# A nanobody against a bacterial plasmid stabilization protein

A tyrosine stands on one helix of the target, a bacterial plasmid stabilization system protein, with greasy side chains and charged residues nearby. The binder is a nanobody that meets this surface with its three loops, CDR1, CDR2 and CDR3. All structures and outcomes here are computed predictions, and none has been measured.

Target: MGRKIVASEEFHKEFKELIERYVPKRRMNKLILKYETLIKILVDEGEKAITQPYFEKLKGTGDVELYSLRLEKKNPNIRIIFSFWKNHVVLLSAFLEKEVSDYDKAIDKAKKRSSNLHL

Starting nanobody: QVQLVESGGGLVQAGGSLRLSCVVSGSDYSPSSAGWYRQAPGKQRELVAAIKYSGSTNYVDSVKGRFTISKDNAKKTVYLQMNSLKPEDTADYFCNLRPLVVPGEQVWGQGTQVTVSS

Structure prediction before any mutation:
Amino acid sequence: MGRKIVASEEFHKEFKELIERYVPKRRMNKLILKYETLIKILVDEGEKAITQPYFEKLKGTGDVELYSLRLEKKNPNIRIIFSFWKNHVVLLSAFLEKEVSDYDKAIDKAKKRSSNLHL
Amino acid sequence: QVQLVESGGGLVQAGGSLRLSCVVSGSDYSPSSAGWYRQAPGKQRELVAAIKYSGSTNYVDSVKGRFTISKDNAKKTVYLQMNSLKPEDTADYFCNLRPLVVPGEQVWGQGTQVTVSS
């Protein structure tokens, strides 16, 4: 077994609310399976996973190295911001990407949540 | 931090009914799936019924038409209604939760014994 998963309390609530609000009921099980599959890839491969098209290293995030994963490509366009810390995958924020500013807001949330976890 | 507490087991005669409850306490979880497993003495633990986040359900063939899994999200409770019970249903019944946010980490309850007499 590879890395462990940590998620902030804010991420737990945010992710649940996002998928309940924006993901049609008929697609919910498939979306959750995709989420679980992508997280397993991060757990098993760590930073090596970033070469896959689902994942992206974010630029301009300052002191904190942040990555995103694309959970759903279109309607809705759902993304999760995460980091690696020691032997952990750290889940930080989830958002619906409609505009560039949504990304910026999610990054700001992720930075604050990362510092509050005291990892 | 998440705890599962089962209740509702006991001794019942064949043909009878029991309702098992599994209350989720601690952190506010929305499981990707929840279910009931059972283990008879000397046997491996087997899935009995599962309910997914969407509400869809599945059952092992031996209980179809007799058992019903359901959930109450407001009460954070998962139920197993067991009707037309048979001696072969005698087992320890365990609630299982697969968390939505931290996948791959299952949470188990301590179990509740169901004994079905002839």

Numbering runs sequentially along each chain, without an antibody scheme. Changes are always in the binder, and each mutant is made from and compared with the current lead, initially the starting nanobody. A mutant that ranks lower is set aside.

## S30F, S32W, Y53F and S54R

Binder S30 rests on target K16, while S32 and S54 hydrogen-bond to target E36 and N29. Binder Y53 lies against target I19, E20, M28 and I32 and bonds to E20. What happens when three serines grow and the tyrosine loses its hydroxyl?

The combination is expected to hurt badly. No reliable bound structure emerges, so crowding and lost hydrogen bonds are only possible explanations.

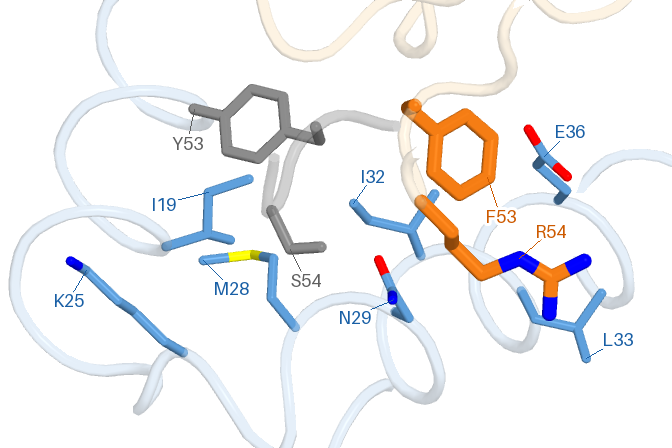
Y53F and S54R near target M28, N29 and I32, with old side chains gray, new ones orange and target residues blue. In every panel, a dashed line is a polar contact in that particular model; a bond that most other predictions lack is treated as absent in the text.

## S32I and V101P

Binder S32 bonds to target E36. In CDR3, V101 touches target F11 and H12, and its backbone bonds to target Y35. How do isoleucine and proline fare here?

By the model, this mutant is far less likely to bind, and its placement is uncertain. Proline lacks a backbone NH and restricts the loop, which might disturb the bond to Y35.

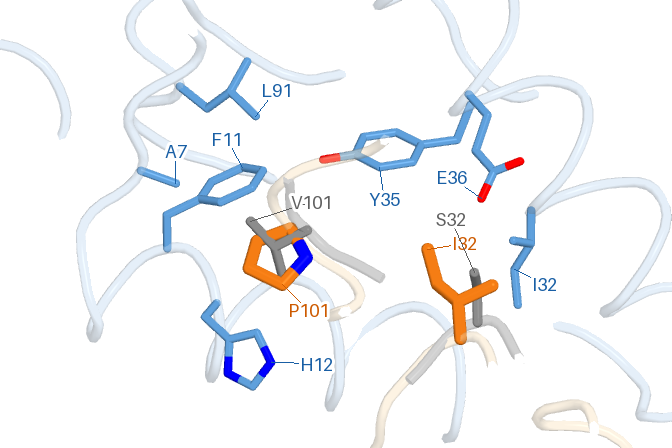
V101P and S32I with target F11, H12, Y35 and E36.

## L100V and V102W

Binder L100 sits among target F15, I19 and I32, and V102 meets target I5. What follows from shrinking one and enlarging the other?

The pair is expected to hurt greatly, leaving no dependable pose. Valine may fall short of the hydrophobic patch, or tryptophan may not fit.

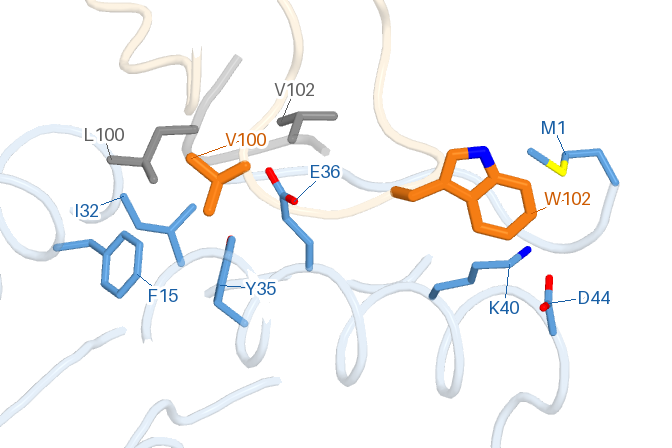
L100V and V102W, overlaid on the earlier pose, with target F15, I32 and Y35.

## S54E and V101E

Binder S54 bonds to target N29, and V101 lies against target F11 and H12. What do two glutamates do?

They make binding much less likely, by the model, which cannot settle on a complex. Burying a charge beside F11 could be costly.

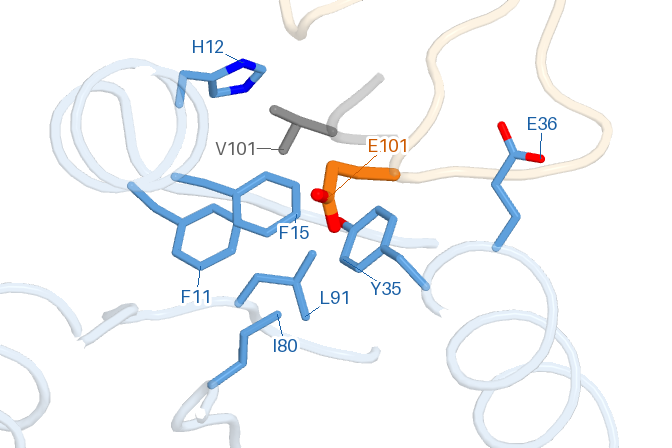
V101E, overlaid on the earlier pose, with target F11, H12 and Y35.

## D28N and Y53N

Binder D28 forms a salt bridge with target K16, and Y53 covers target I19, E20, M28 and I32. How does asparagine serve at both positions?

These changes are expected to hurt severely. With no trustworthy structure, one guess is that a small polar side chain covers M28 and I32 poorly.

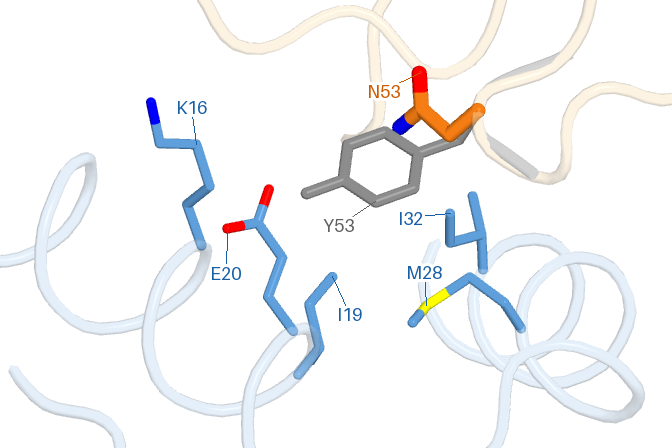
Y53N, overlaid on the earlier pose, with target I19, E20, M28 and I32.

## S30Y, S54L, L100Y and V101Q

Binder S30 and S54 meet target K16 and N29, while L100 and V101 occupy the surface around target F11, F15 and I32. What comes of enlarging all four?

The mutant is far less likely to bind, by the model, and finds no convincing position. The CDR3 changes may spoil a close hydrophobic fit.

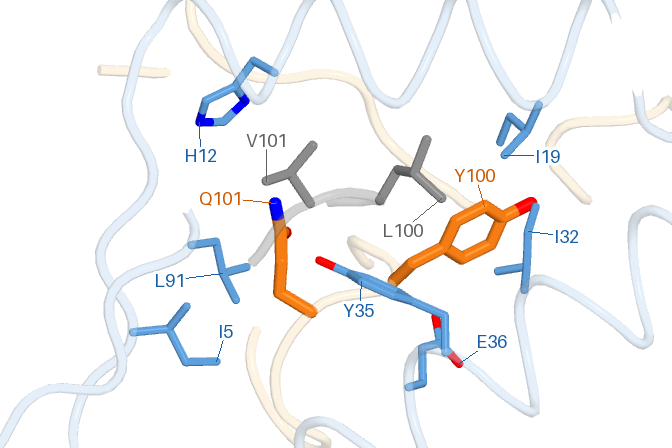
L100Y and V101Q, overlaid on the earlier pose, with target H12, I32 and Y35.

## D28T, Y29F, S30I and P99Q

Binder D28 and S30 both engage target K16, Y29 grazes target H12, and P99 has no lasting contact. What is the effect of this remodelling?

It is expected to help, and all four changes enter the current lead. Binder I30 lies against target H12 and K16, and L100 now reaches K16 too. Binder T28 and Q99 only brush target E9 and H12 respectively, and F29 has no stable contact. Added nonpolar contact may outweigh losing the salt bridge and binder S32's bond to target E36, though no single change can be credited.

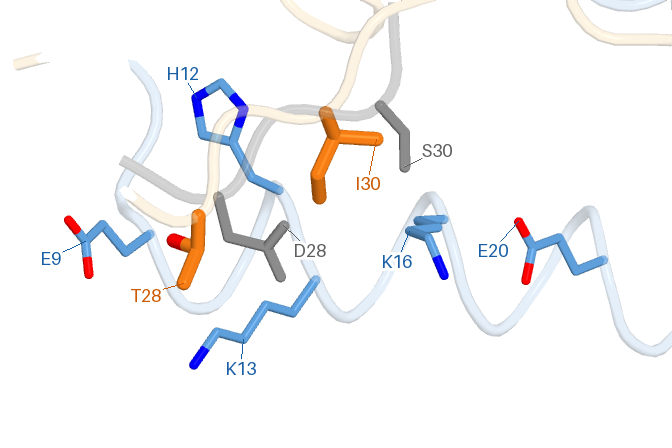
S30I and D28T with target E9, H12 and K16.

## V101L and V102L

Binder V101 now touches target F11, H12 and F15, and V102 meets target I5. What does one extra carbon at each do?

Even this is expected to hurt greatly, and no reliable pose remains. Shape probably matters here as well as greasiness.

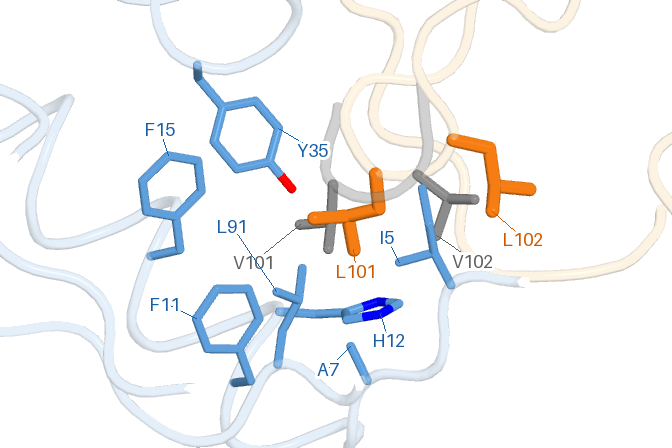
V101L and V102L with target I5, F11, H12 and F15.

## L100N and V101I

Binder L100 contacts target F15, K16, I19 and I32, next to V101 on target F11, H12 and F15. How do an amide and a longer branched side chain compare?

By the model, binding becomes much less likely, with no well-defined complex. Asparagine plausibly suits the oily patch poorly, although isoleucine may share the blame.

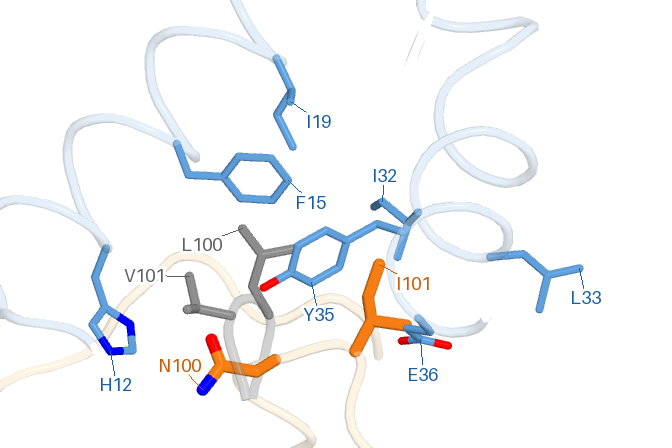
V101I and L100N, overlaid on the earlier pose, with target F15, I19 and I32.

## K52L and P103L

Binder K52 leans on target N29, and P103 on target Y35, E36 and I39. What if both become leucine?

This is expected to hurt. Binder L103 keeps proline's partners and adds target I5 and K40, and T28 gains bonds to target E9. However, L52 scarcely reaches target N29, S56 loses its bond there, and binder I30 and L100 lose target H12 and K16 respectively. Removing proline's rigidity may shift the whole fit.

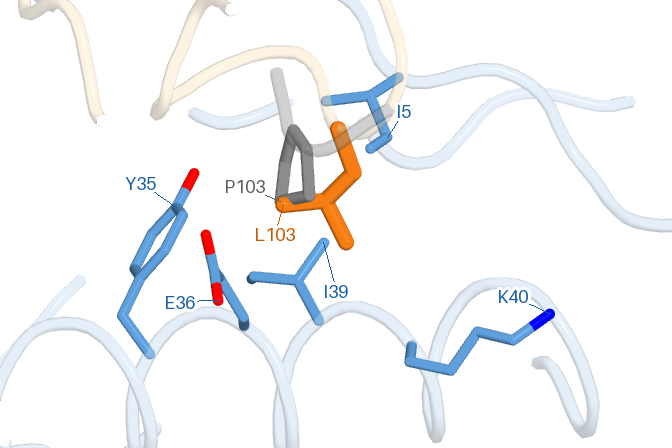
P103L with target I5, Y35, E36, I39 and K40.

## T28F and S54W

Binder T28 just brushes target E9, and S54 hydrogen-bonds to target N29. How are two aromatic rings received?

The mutant is more likely to bind, by the model, and becomes the current lead. Binder F28 spreads over target E9, H12 and K13, and I30 also gains K13. Binder W54 covers target K16, E20, M28 and I32 and bonds to E20, largely taking over from Y53, while K52 leaves target N29. Either ring may contribute by burying more surface.

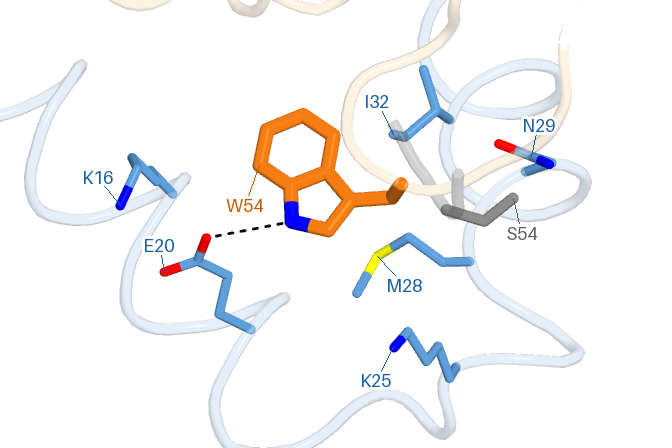
S54W with target K16, E20, M28 and I32.

## F28T and Q99D

Binder F28 covers target E9, H12 and K13, and Q99 now hydrogen-bonds to H12. What do threonine and aspartate offer instead?

They are expected to hurt substantially. Binder T28 keeps only target E9, D99 hardly reaches target H12, and I30 and W54 also lose contacts. Both replacements seem too short to cover this helix.

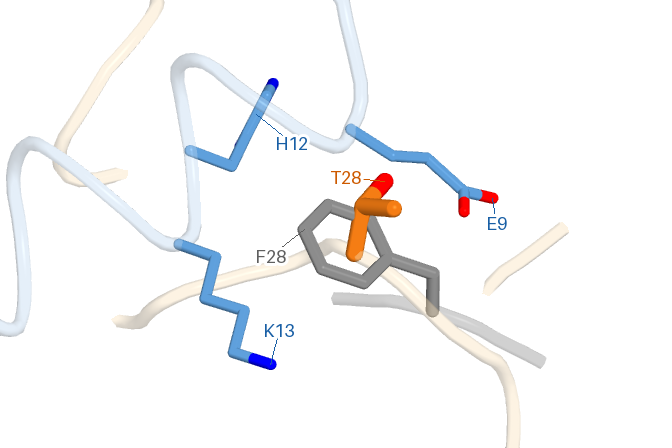
F28T with target E9, H12 and K13.

## Y53L and W54S

Binder Y53 now has no persistent contact, while W54 covers target K16, E20, M28 and I32. What results from making both smaller?

The pair is expected to help and joins the current lead. Binder L53 takes up target E20, M28 and I32, S54 touches M28, and both S54 and S56 bond to target N29. One hydrophobic side chain apparently suffices here, leaving the serines free to reach the asparagine.

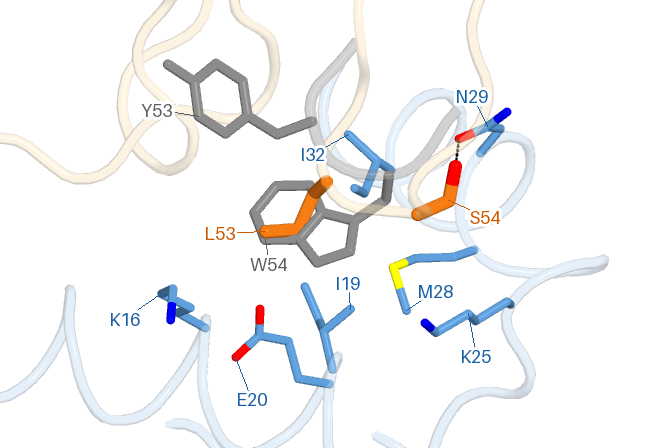
W54S and Y53L with target E20, M28, N29 and I32.

## I30L and S54K

Binder I30 spans target H12, K13 and K16, and S54 meets target M28 and N29. How do leucine and lysine perform?

The model makes this mutant far less likely to bind. Binder L30 retains only target K16. Binder K54 touches target K25 and M28 and bonds to the backbone of E20 and V23, but the CDR2 bonds to N29 vanish. The new contacts seemingly cannot repay the losses in both loops.

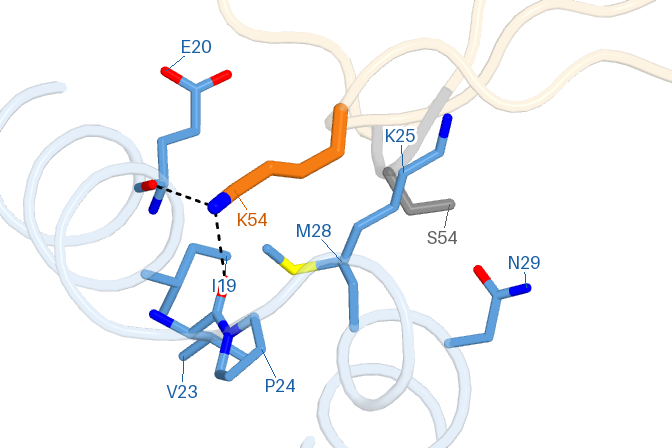
S54K with target E20, V23, K25, M28 and N29.

## S56Y and V102P

Binder S56 bonds to target N29, and V102 rests on target I5. What happens with tyrosine and proline?

These are expected to hurt considerably. Binder Y56 moves to target K25 and R26, and P102 keeps I5. The backbone bond to target Y35 passes from binder V101 to L100, and binder R98 gains a salt bridge to target E36. The rearranged CDR3 or the lost N29 bond could be responsible.

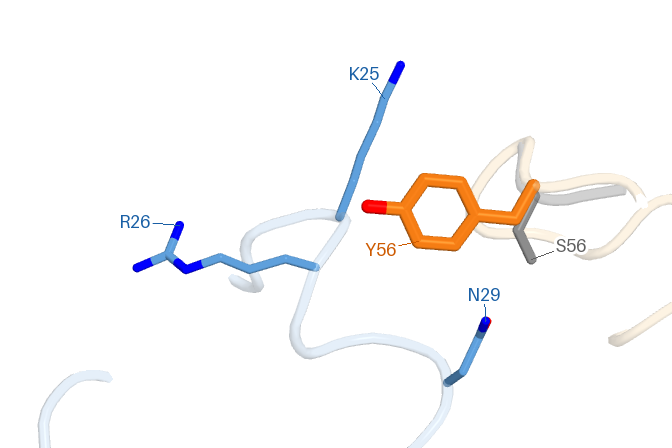
S56Y with target K25, R26 and N29.

## F28N, S54Y, V101F and V102F

Binder F28 covers target E9, H12 and K13, and S54 bonds to target N29. The two valines meet target F11, H12 and I5. What follows from removing one ring and adding three?

Binding is much less likely, by the model, and no credible pose appears. Crowding at CDR3 is plausible, but the four changes cannot be separated.

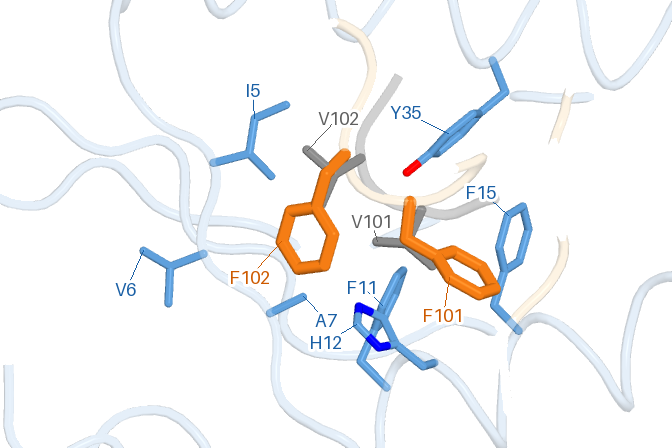
V101F and V102F, overlaid on the earlier pose, with target I5, F11, H12 and Y35.

## What this target wants

The best design carries D28F, Y29F, S30I, Y53L and P99Q. By the model, it is far more likely to bind than the starting nanobody, and its interface is confidently predicted.

Final nanobody: QVQLVESGGGLVQAGGSLRLSCVVSGSFFIPSSAGWYRQAPGKQRELVAAIKLSGSTNYVDSVKGRFTISKDNAKKTVYLQMNSLKPEDTADYFCNLRQLVVPGEQVWGQGTQVTVSS

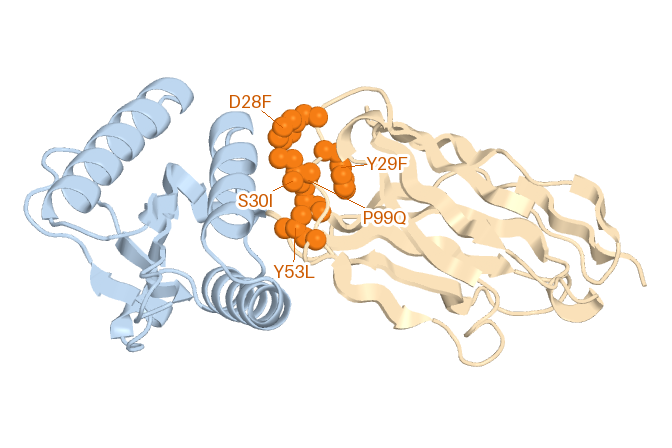
The final complex, with the target pale blue, the binder pale orange and side chains that differ from the start as orange spheres.

The predictions favor a compact hydrophobic CDR3: L100 on target F15, I19 and I32, V101 on F11 and H12 with its backbone bonded to Y35, V102 on I5, and P103 against Y35, E36 and I39. Every mutant altering this stretch is expected to hurt, though each carries more than one change.

Along the target helix from E9 to K16, they favor an aromatic ring at binder position 28, isoleucine at 30 and glutamine at 99 to bond with H12. The starting salt bridge appears dispensable. In CDR2, they favor leucine at 53 over target M28 and I32, with small hydrogen-bonding serines at 54 and 56 facing N29.

They argue against charge, added bulk or altered backbone rigidity at the CDR3 tip, and against shortening the side chains that cover target H12.